Minibinder design against a Terriglobia DUF5615 domain-containing protein

The binder covers a surface of the target where a helix lies beside a strand, with short loops at one end. Hydrophobic side chains run between the helix and the strand, bordered by polar and charged ones. The target is a DUF5615 domain-containing protein from Terriglobia, possibly a single domain of it, and the binder is a minibinder of 76 residues.

Target sequence: MIALLLDQGLAPGAAAILRERGFDAIHVIEIGLDRADDSDILAAARLQNRTCVTLDHDFHTHLAVAGQGRPSVILLRIEGLVAAEQADLIGSICINCDALLTEGAAVSADGRSLRVRRLPLR

Starting binder sequence: NKLKRRKRKLTIKRISIILQFIKEKGIIEAEEFELPMDSNPRILAIVDGEESEVEISEELLEELEEAEKKVEKAIQ

Predicted structure:
Amino acid sequence: MIALLLDQGLAPGAAAILRERGFDAIHVIEIGLDRADDSDILAAARLQNRTCVTLDHDFHTHLAVAGQGRPSVILLRIEGLVAAEQADLIGSICINCDALLTEGAAVSADGRSLRVRRLPLR
Amino acid sequence: NKLKRRKRKLTIKRISIILQFIKEKGIIEAEEFELPMDSNPRILAIVDGEESEVEISEELLEELEEAEKKVEKAIQ
Repeated sequence: MIALLLDQGLAPGAAAILRERGFDAIHVIEIGLDRADDSDILAAARLQNRTCVTLDHDFHTHLAVAGQGRPSVILLRIEGLVAAEQADLIGSICINCDALLTEGAAVSADGRSLRVRRLPLR
Repeated sequence: NKLKRRKRKLTIKRISIILQFIKEKGIIEAEEFELPMDSNPRILAIVDGEESEVEISEELLEELEEAEKKVEKAIQ
């Protein structure tokens, strides 16, 4: 099962809902990283072997510049998702992309496209 | 509003269905798909740096159509 770290863009309630559904999910506020910058959040996710979940496109840029195979990242670009909807979407991605996320992948989803790419990005 | 909520629920469900299709097909990388209201989804896979379009099965199209009907029913 993929372990998750949700950044400050996601609702803390989404992490709680994911945990109720059996996912190993935490929110950055739970580990004192709610005001950390992107590089610190990515470093924490990598150290804890967690897939990072974000709404911020800049996380993919950080991955591309670093040239690293980890952590995996899920970028959600669908506006207006409430906590339960965030949990639904994140859970679905984890279930269906579990092997790719374990090996190192960047997944992005918006209302018009889904993209799954193996890390490191080029 | 009710229309925006319907669109979000349908989008989430469509993504879940397409992700399962990608998993079942063994597609390692899919760069993009399109979910317009009036056309079929399009899945682009990247293999060894080359893009190709993944053939969409009739089963996938039927599943996407069924999901749209269920979401409309649940919202009304």

All structures and binding effects here are model predictions, and experiments might show otherwise. Each variant carries one or two replacements in the binder and is compared with the incumbent, the best design so far, from which it is made.

1. K23D changes the binder's first helix, where Lys23 hydrogen-bonds to the backbone of target Ile95 and rests against Asn96. The variant is predicted to bind far less strongly than the starting design, which remains the incumbent. No reliable bound arrangement emerges. Aspartate is probably too short to reach across as lysine does, and it cannot donate a hydrogen bond to a backbone carbonyl.

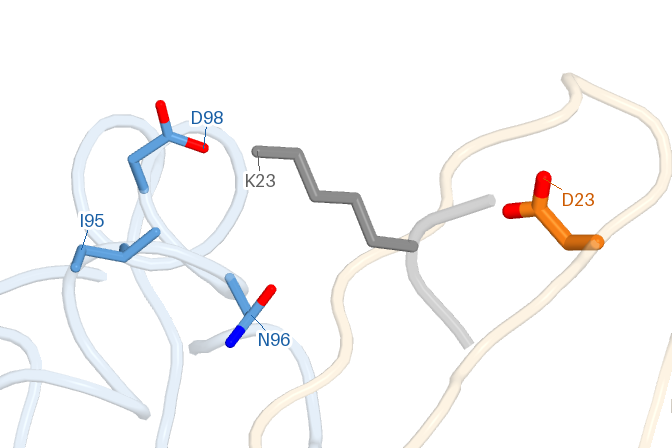
K23D is overlaid on the earlier design's pose near target Ile95, Asn96 and Asp98, with the old side chain gray, the new one orange and target residues blue. Here and below, any dashes link polar atoms that lie close in one sampled model; the discussion ignores those that don't recur across predictions.

2. Arg8, early in the same helix, lies against target Gly80 and Leu81 and forms a salt bridge with Glu85. Consider R8S, which in the model tends to leave binding alone and is not kept. Serine only grazes Leu81 and Glu85, but binder Arg5 takes up a salt bridge with Glu85. That neighboring charge may cover the loss.

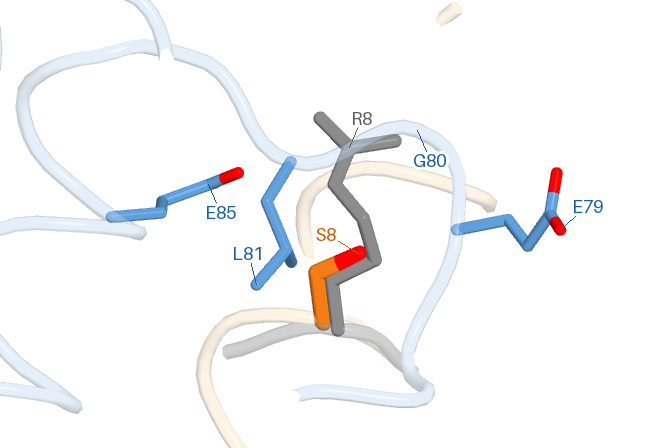
R8S is shown with target Glu79, Gly80, Leu81 and Glu85.

3. S16Q lengthens a mid-helix side chain that hydrogen-bonds to target Ser92. The predicted binding call is a gain, and the variant becomes the incumbent. Glutamine keeps the bond to Ser92. Binder Thr11 now meets target Ile78 and Gly111, while binder Ile12 trades target Leu89 for Leu81. The longer polar side chain may let the helix settle better without giving up its hydrogen bond.

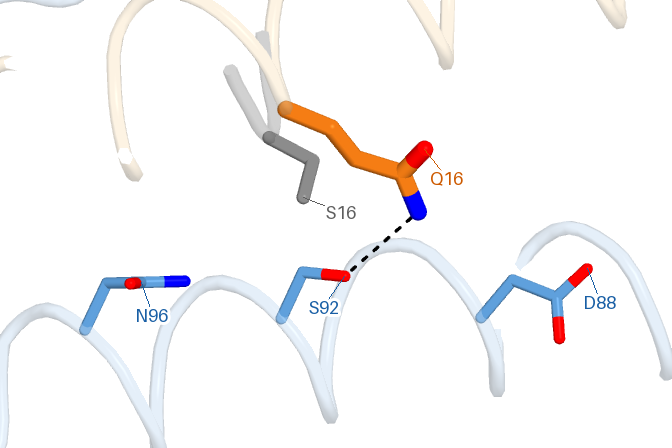
S16Q is shown with target Asp88, Ser92 and Asn96.

4. L19F+E32A alters binder Leu19, nestled among target Ser92, Ile93, Asn96 and Leu114, and loop residue Glu32, which lies along target Arg115 in a salt bridge. It seems from the prediction that this pair is highly unfavorable to binding, and it is dropped. The model cannot place the binder with confidence. A rigid ring may crowd the site that leucine fills, and alanine removes a charge partner for the arginine. Either could be responsible.

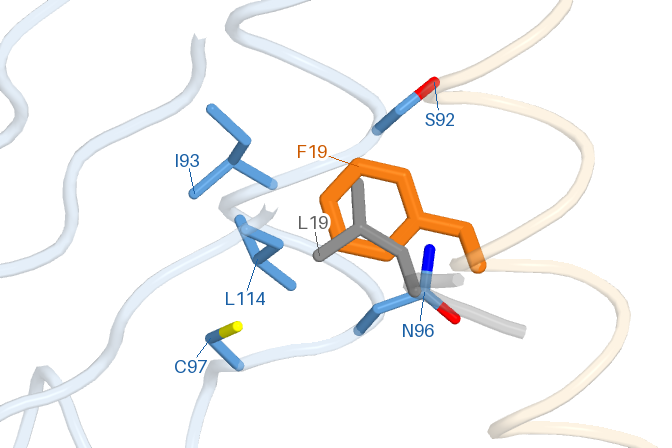
L19F is shown with target Ser92, Ile93, Asn96, Cys97 and Leu114.

5. Consider I12V+Q16F, in which binder Ile12 starts out against target Leu81 and Glu85, and Gln16 bonded to Ser92. Relative to the incumbent, predicted affinity is lowered, so neither replacement is kept. Valine hardly reaches Leu81, and binder Arg8 no longer lies against Glu85. Phenylalanine spreads over target Asp88, Leu89 and Ser92 but offers no side-chain hydrogen bond. Its added contact apparently fails to pay for the lost bond, the smaller residue at 12, or both.

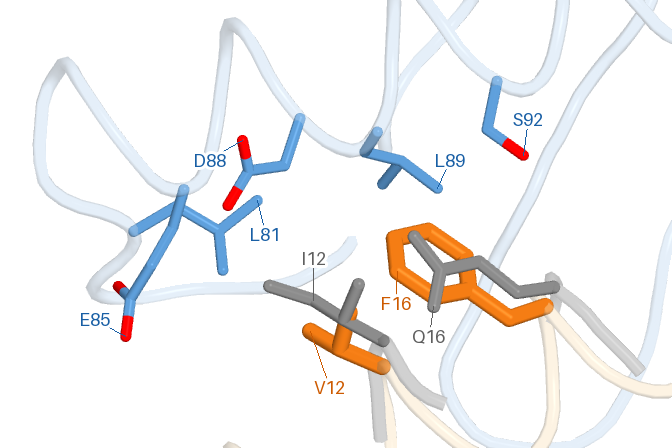
I12V+Q16F is shown with target Leu81, Glu85, Asp88, Leu89 and Ser92.

6. K23N returns to binder Lys23, which in the incumbent leans on target Asn96. The variant is expected to bind much less strongly and is discarded. No dependable pose is found. Since neutral asparagine fares like aspartate, negative charge alone is an unlikely explanation. Both lack lysine's length and positive charge.

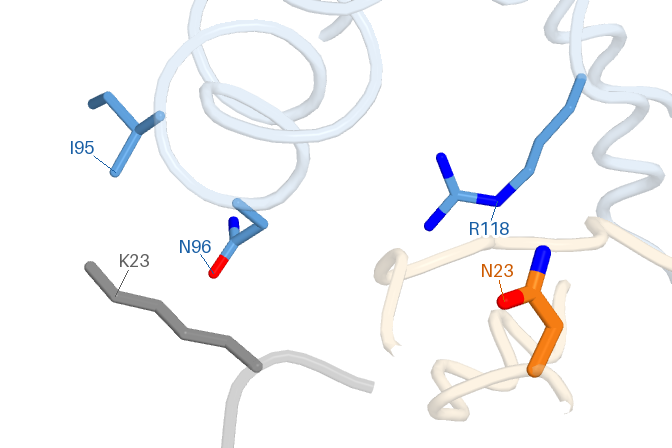
K23N is overlaid on the earlier design's pose near target Ile95, Asn96 and Arg118.

7. Binder Leu19 sits among target Ser92, Ile93, Asn96 and Leu114, and loop residue Glu31 pairs backbone to backbone with Val116. Consider L19Y+E31F, which in the model tends to worsen binding greatly and is set aside. The binder's placement becomes uncertain. An aromatic ring at 19 is common to this variant and variant 4, which suggests crowding, although each also carries another replacement.

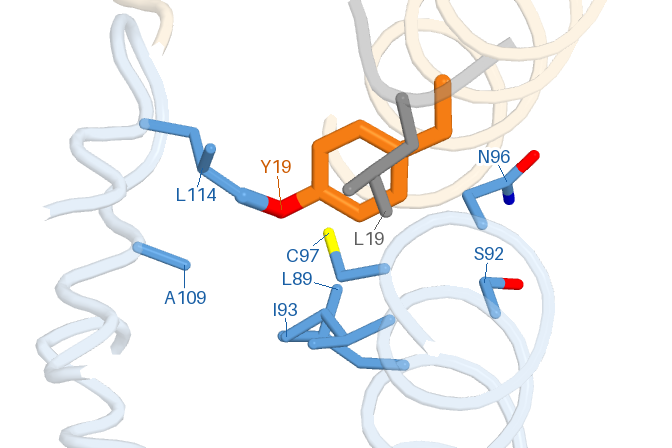
L19Y is shown with target Leu89, Ser92, Ile93, Asn96, Cys97, Ala109 and Leu114.

8. K23F+E31R replaces the lysine resting on target Asn96 and the glutamate whose backbone bonds to Val116. The computed binding call is a loss, and the incumbent stays. Phenylalanine keeps contact with Asn96, but the pose shifts. Binder Arg31 now pairs its backbone with target Arg118, bringing two positive side chains close together. Binder residues 32 to 34 gain contacts along the target strand, while Arg8, Thr11 and Ile15 each lose one. Charge repulsion and a loosened helix are plausible costs, though the effects of the two replacements cannot be separated.

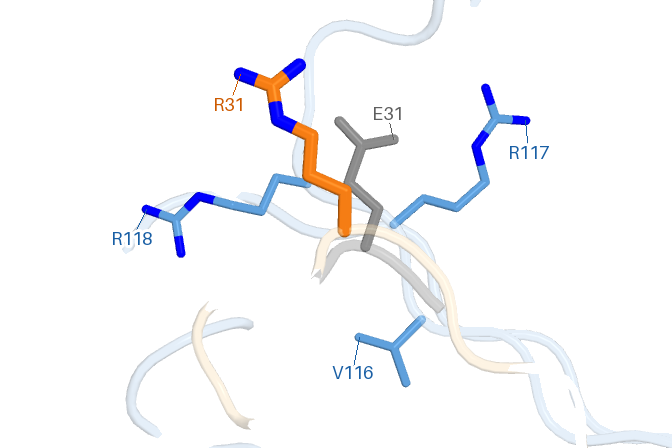
E31R is shown with target Val116, Arg117 and Arg118, with the old binder overlaid on the new pose.

9. E31S changes only the loop residue that shares a backbone hydrogen bond with target Val116. It seems to be inconsequential for predicted binding and is not adopted. Serine loses that bond and merely brushes target Leu114, Arg115 and Val116. Binder Lys23 regains its bond to the target Ile95 backbone, and binder Phe33 and Leu35 pick up target Leu114 and Arg112, respectively. These gains may offset contacts lost by binder Thr11 and Ile15. Glutamate itself appears dispensable here.

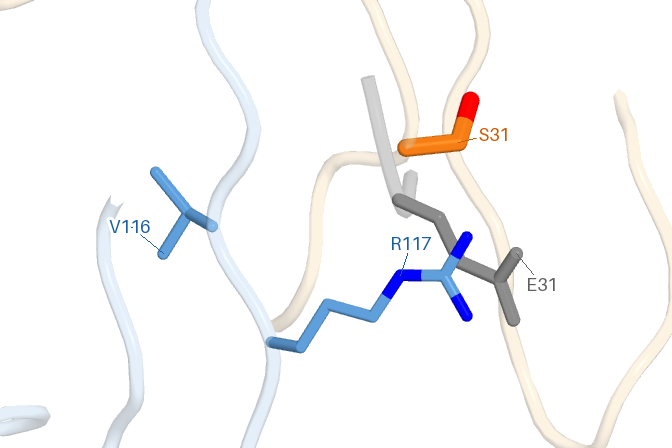
E31S is shown with target Val116 and Arg117.

10. Consider Q16Y+E34I, which replaces the glutamine bonded to target Ser92 and a strand glutamate lying against Ser113. Modelled affinity is lowered, and the pair is dropped. Tyrosine covers target Leu89 and Ser92 without the hydrogen bond. Isoleucine only skims target Arg112 and Ser113, and binder Ile15 also loses Ser113. As in variant 5, a ring at 16 accompanies the loss of the Ser92 bond, but removing an acid near the target's arginines could matter too.

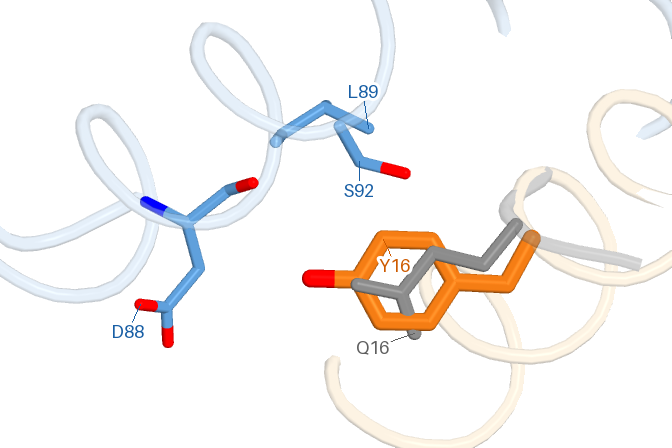
Q16Y is shown with target Asp88, Leu89 and Ser92.

11. A30G+P36I alters loop residue Ala30, in faint contact with target Val116, and strand residue Pro36, which has no lasting target contact. The variant is predicted to bind far more strongly and becomes the incumbent, retaining S16Q. The pose shifts, and the Gly30 backbone hydrogen-bonds to target Arg118. Binder Glu32 lies against target Arg117 and bonds to the Arg118 backbone, and binder Lys23 again bonds to the target Ile95 backbone. Binder Ile15 and Ile18 give up some contacts, and Ile36 only grazes target Arg112. Glycine may free the loop to turn, while exchanging proline for strand-favoring isoleucine may help the binder's strand pair with the target's. Neither replacement is tested alone.

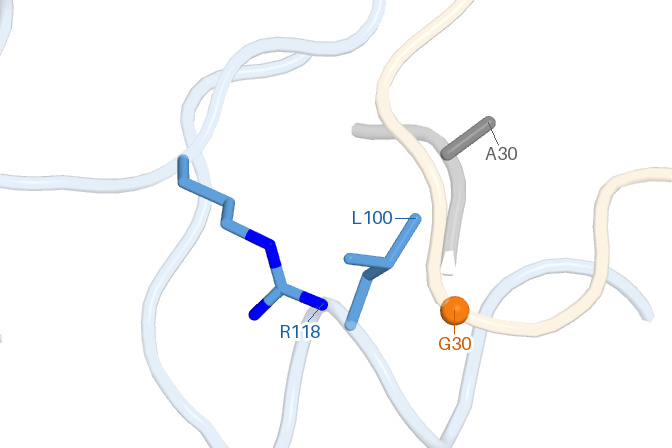
A30G is shown with target Leu100 and Arg118, with the old binder overlaid on the new pose.

12. Binder Leu19 now touches target Ile93, Asn96 and Leu114. Binder Phe33 lies against target Cys97, Leu114 and Val116, with its backbone bonded to Val116 and Arg117. Consider L19I+F33N, which in the model tends to leave binding alone and is not carried forward. Isoleucine keeps leucine's contacts and adds target Ser92. Asparagine gives up the ring's contacts but keeps the backbone pairing with Val116 and adds a side-chain bond to that backbone. Binder Ile22 comes against Cys97 and Leu114, and Ile28 against target Leu100, perhaps compensating for the ring and for contacts lost by binder Arg8 and Glu32.

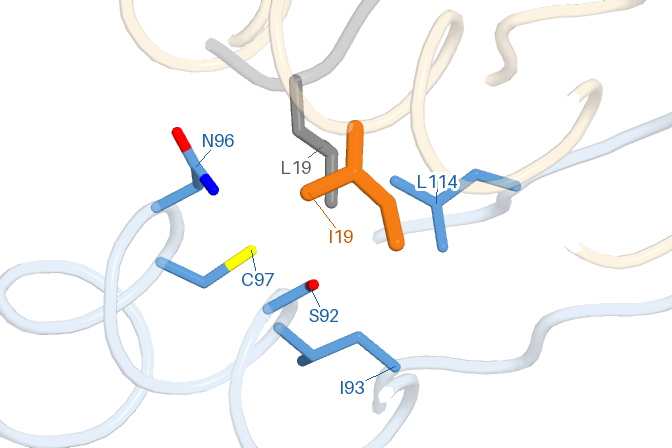
L19I is shown with target Ser92, Ile93, Asn96, Cys97 and Leu114.

13. E32D shortens the binder glutamate that lies along target Arg117 and Arg118 and bonds to the Arg118 backbone. The predicted binding call is a large loss, so glutamate stays. Aspartate keeps that bond and the Arg117 contact and even forms a salt bridge with Arg118, while binder Leu35 loses side-chain contact with target Leu114. The shorter acid may pull the strand out of its best alignment, but the contacts do not explain so large a drop.

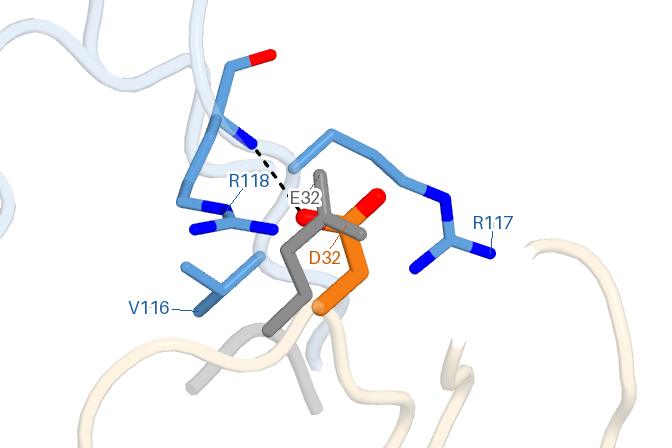
E32D is shown with target Val116, Arg117 and Arg118.

14. L35F enlarges a binder strand residue that meets target Leu114 through both backbone pairing and side-chain contact. It seems to be very unfavorable to predicted binding and is rejected. The backbone bond survives, but the side chain no longer lies against Leu114, and binder Leu19 gains target Ser92. Leucine's shape probably supplies a close fit that a flat ring cannot reproduce.

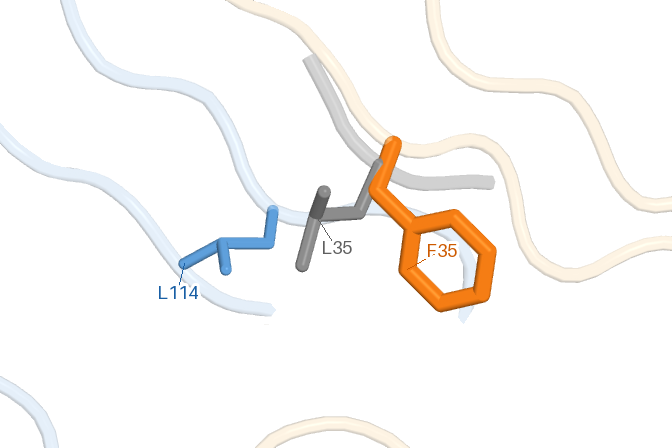
L35F is shown with target Leu114.

15. Consider L35N+I36W, which replaces the leucine paired with target Leu114 and the isoleucine that brushes Arg112. Expected affinity is sharply lowered, and the incumbent stands. The model finds no convincing bound pose. Polar asparagine would poorly replace leucine's hydrophobic contact, in keeping with the sensitivity seen in variant 14, though bulky tryptophan may contribute.

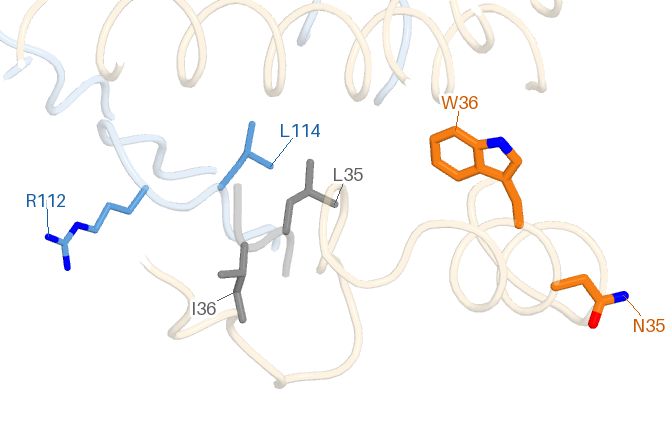
L35N+I36W is overlaid on the earlier design's pose near target Arg112 and Leu114.

16. T11I replaces a binder helix residue that touches target Gly111. The variant is predicted to bind about as strongly as the incumbent and is not kept. Isoleucine retains Gly111 and also reaches target Ile78. Extra hydrophobic contact at this end of the interface apparently adds little.

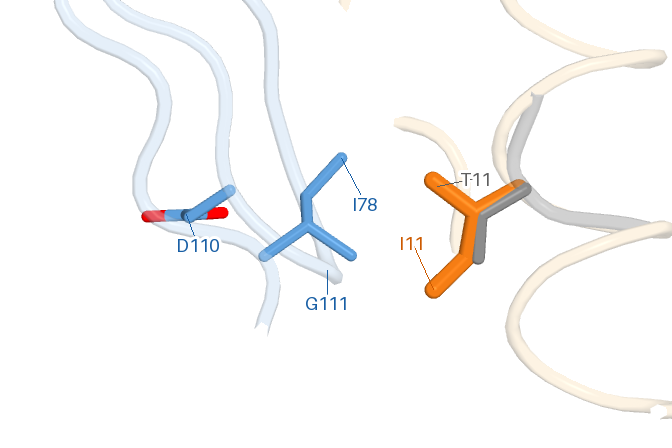
T11I is shown with target Ile78, Asp110 and Gly111.

The best design overall is variant 11, carrying S16Q+A30G+P36I. It is predicted to bind far more strongly than the starting design, with a confidently modelled interface.

Final binder sequence: NKLKRRKRKLTIKRIQIILQFIKEKGIIEGEEFELIMDSNPRILAIVDGEESEVEISEELLEELEEAEKKVEKAIQ

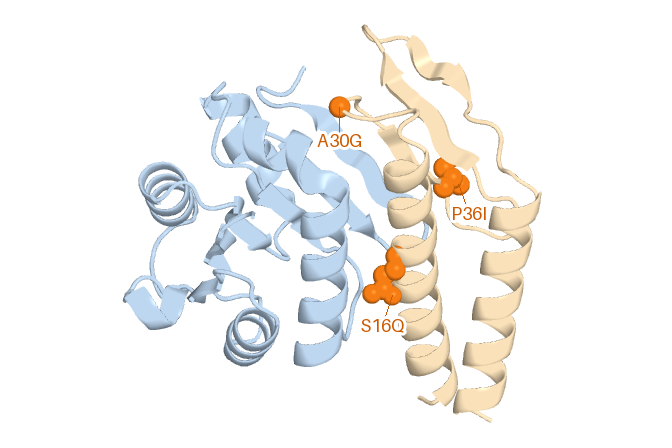
The whole final complex is shown with the target pale blue, the binder pale orange and the side chains that differ from the start as orange spheres.

The predictions favor a binder that lays a helix beside the target's helix and pairs a strand with the target's Arg112 to Arg118 stretch. On the binder helix, Ile12, Ile15 and Leu19 cover target Leu81, Leu89, Ile93 and Leu114. Position 19 appears to suit leucine or isoleucine, position 16 a glutamine bonded to target Ser92, and position 23 a long lysine reaching target Ile95 and Asn96. Aspartate and asparagine at 23 are best avoided. Aromatic rings at 16 and 19 also look unfavorable, although they are seen only alongside other replacements.

Along the binder's loop and strand, the predictions favor Gly30 and Ile36 as a pair, full-length glutamate at 32 beside target Arg117 and Arg118, and leucine at 35 against target Leu114. Binder residues 33, 35 and 37 supply backbone pairing, and Glu34 forms salt bridges with target Arg115 and Arg117. Aspartate at 32 and phenylalanine at 35 are predicted to be costly even though their hydrogen bonds survive. There is more latitude at 8, 11 and 31 in the designs where they are varied, and at 33 when Ile19 accompanies it, perhaps in part because neighboring residues can make up lost contacts.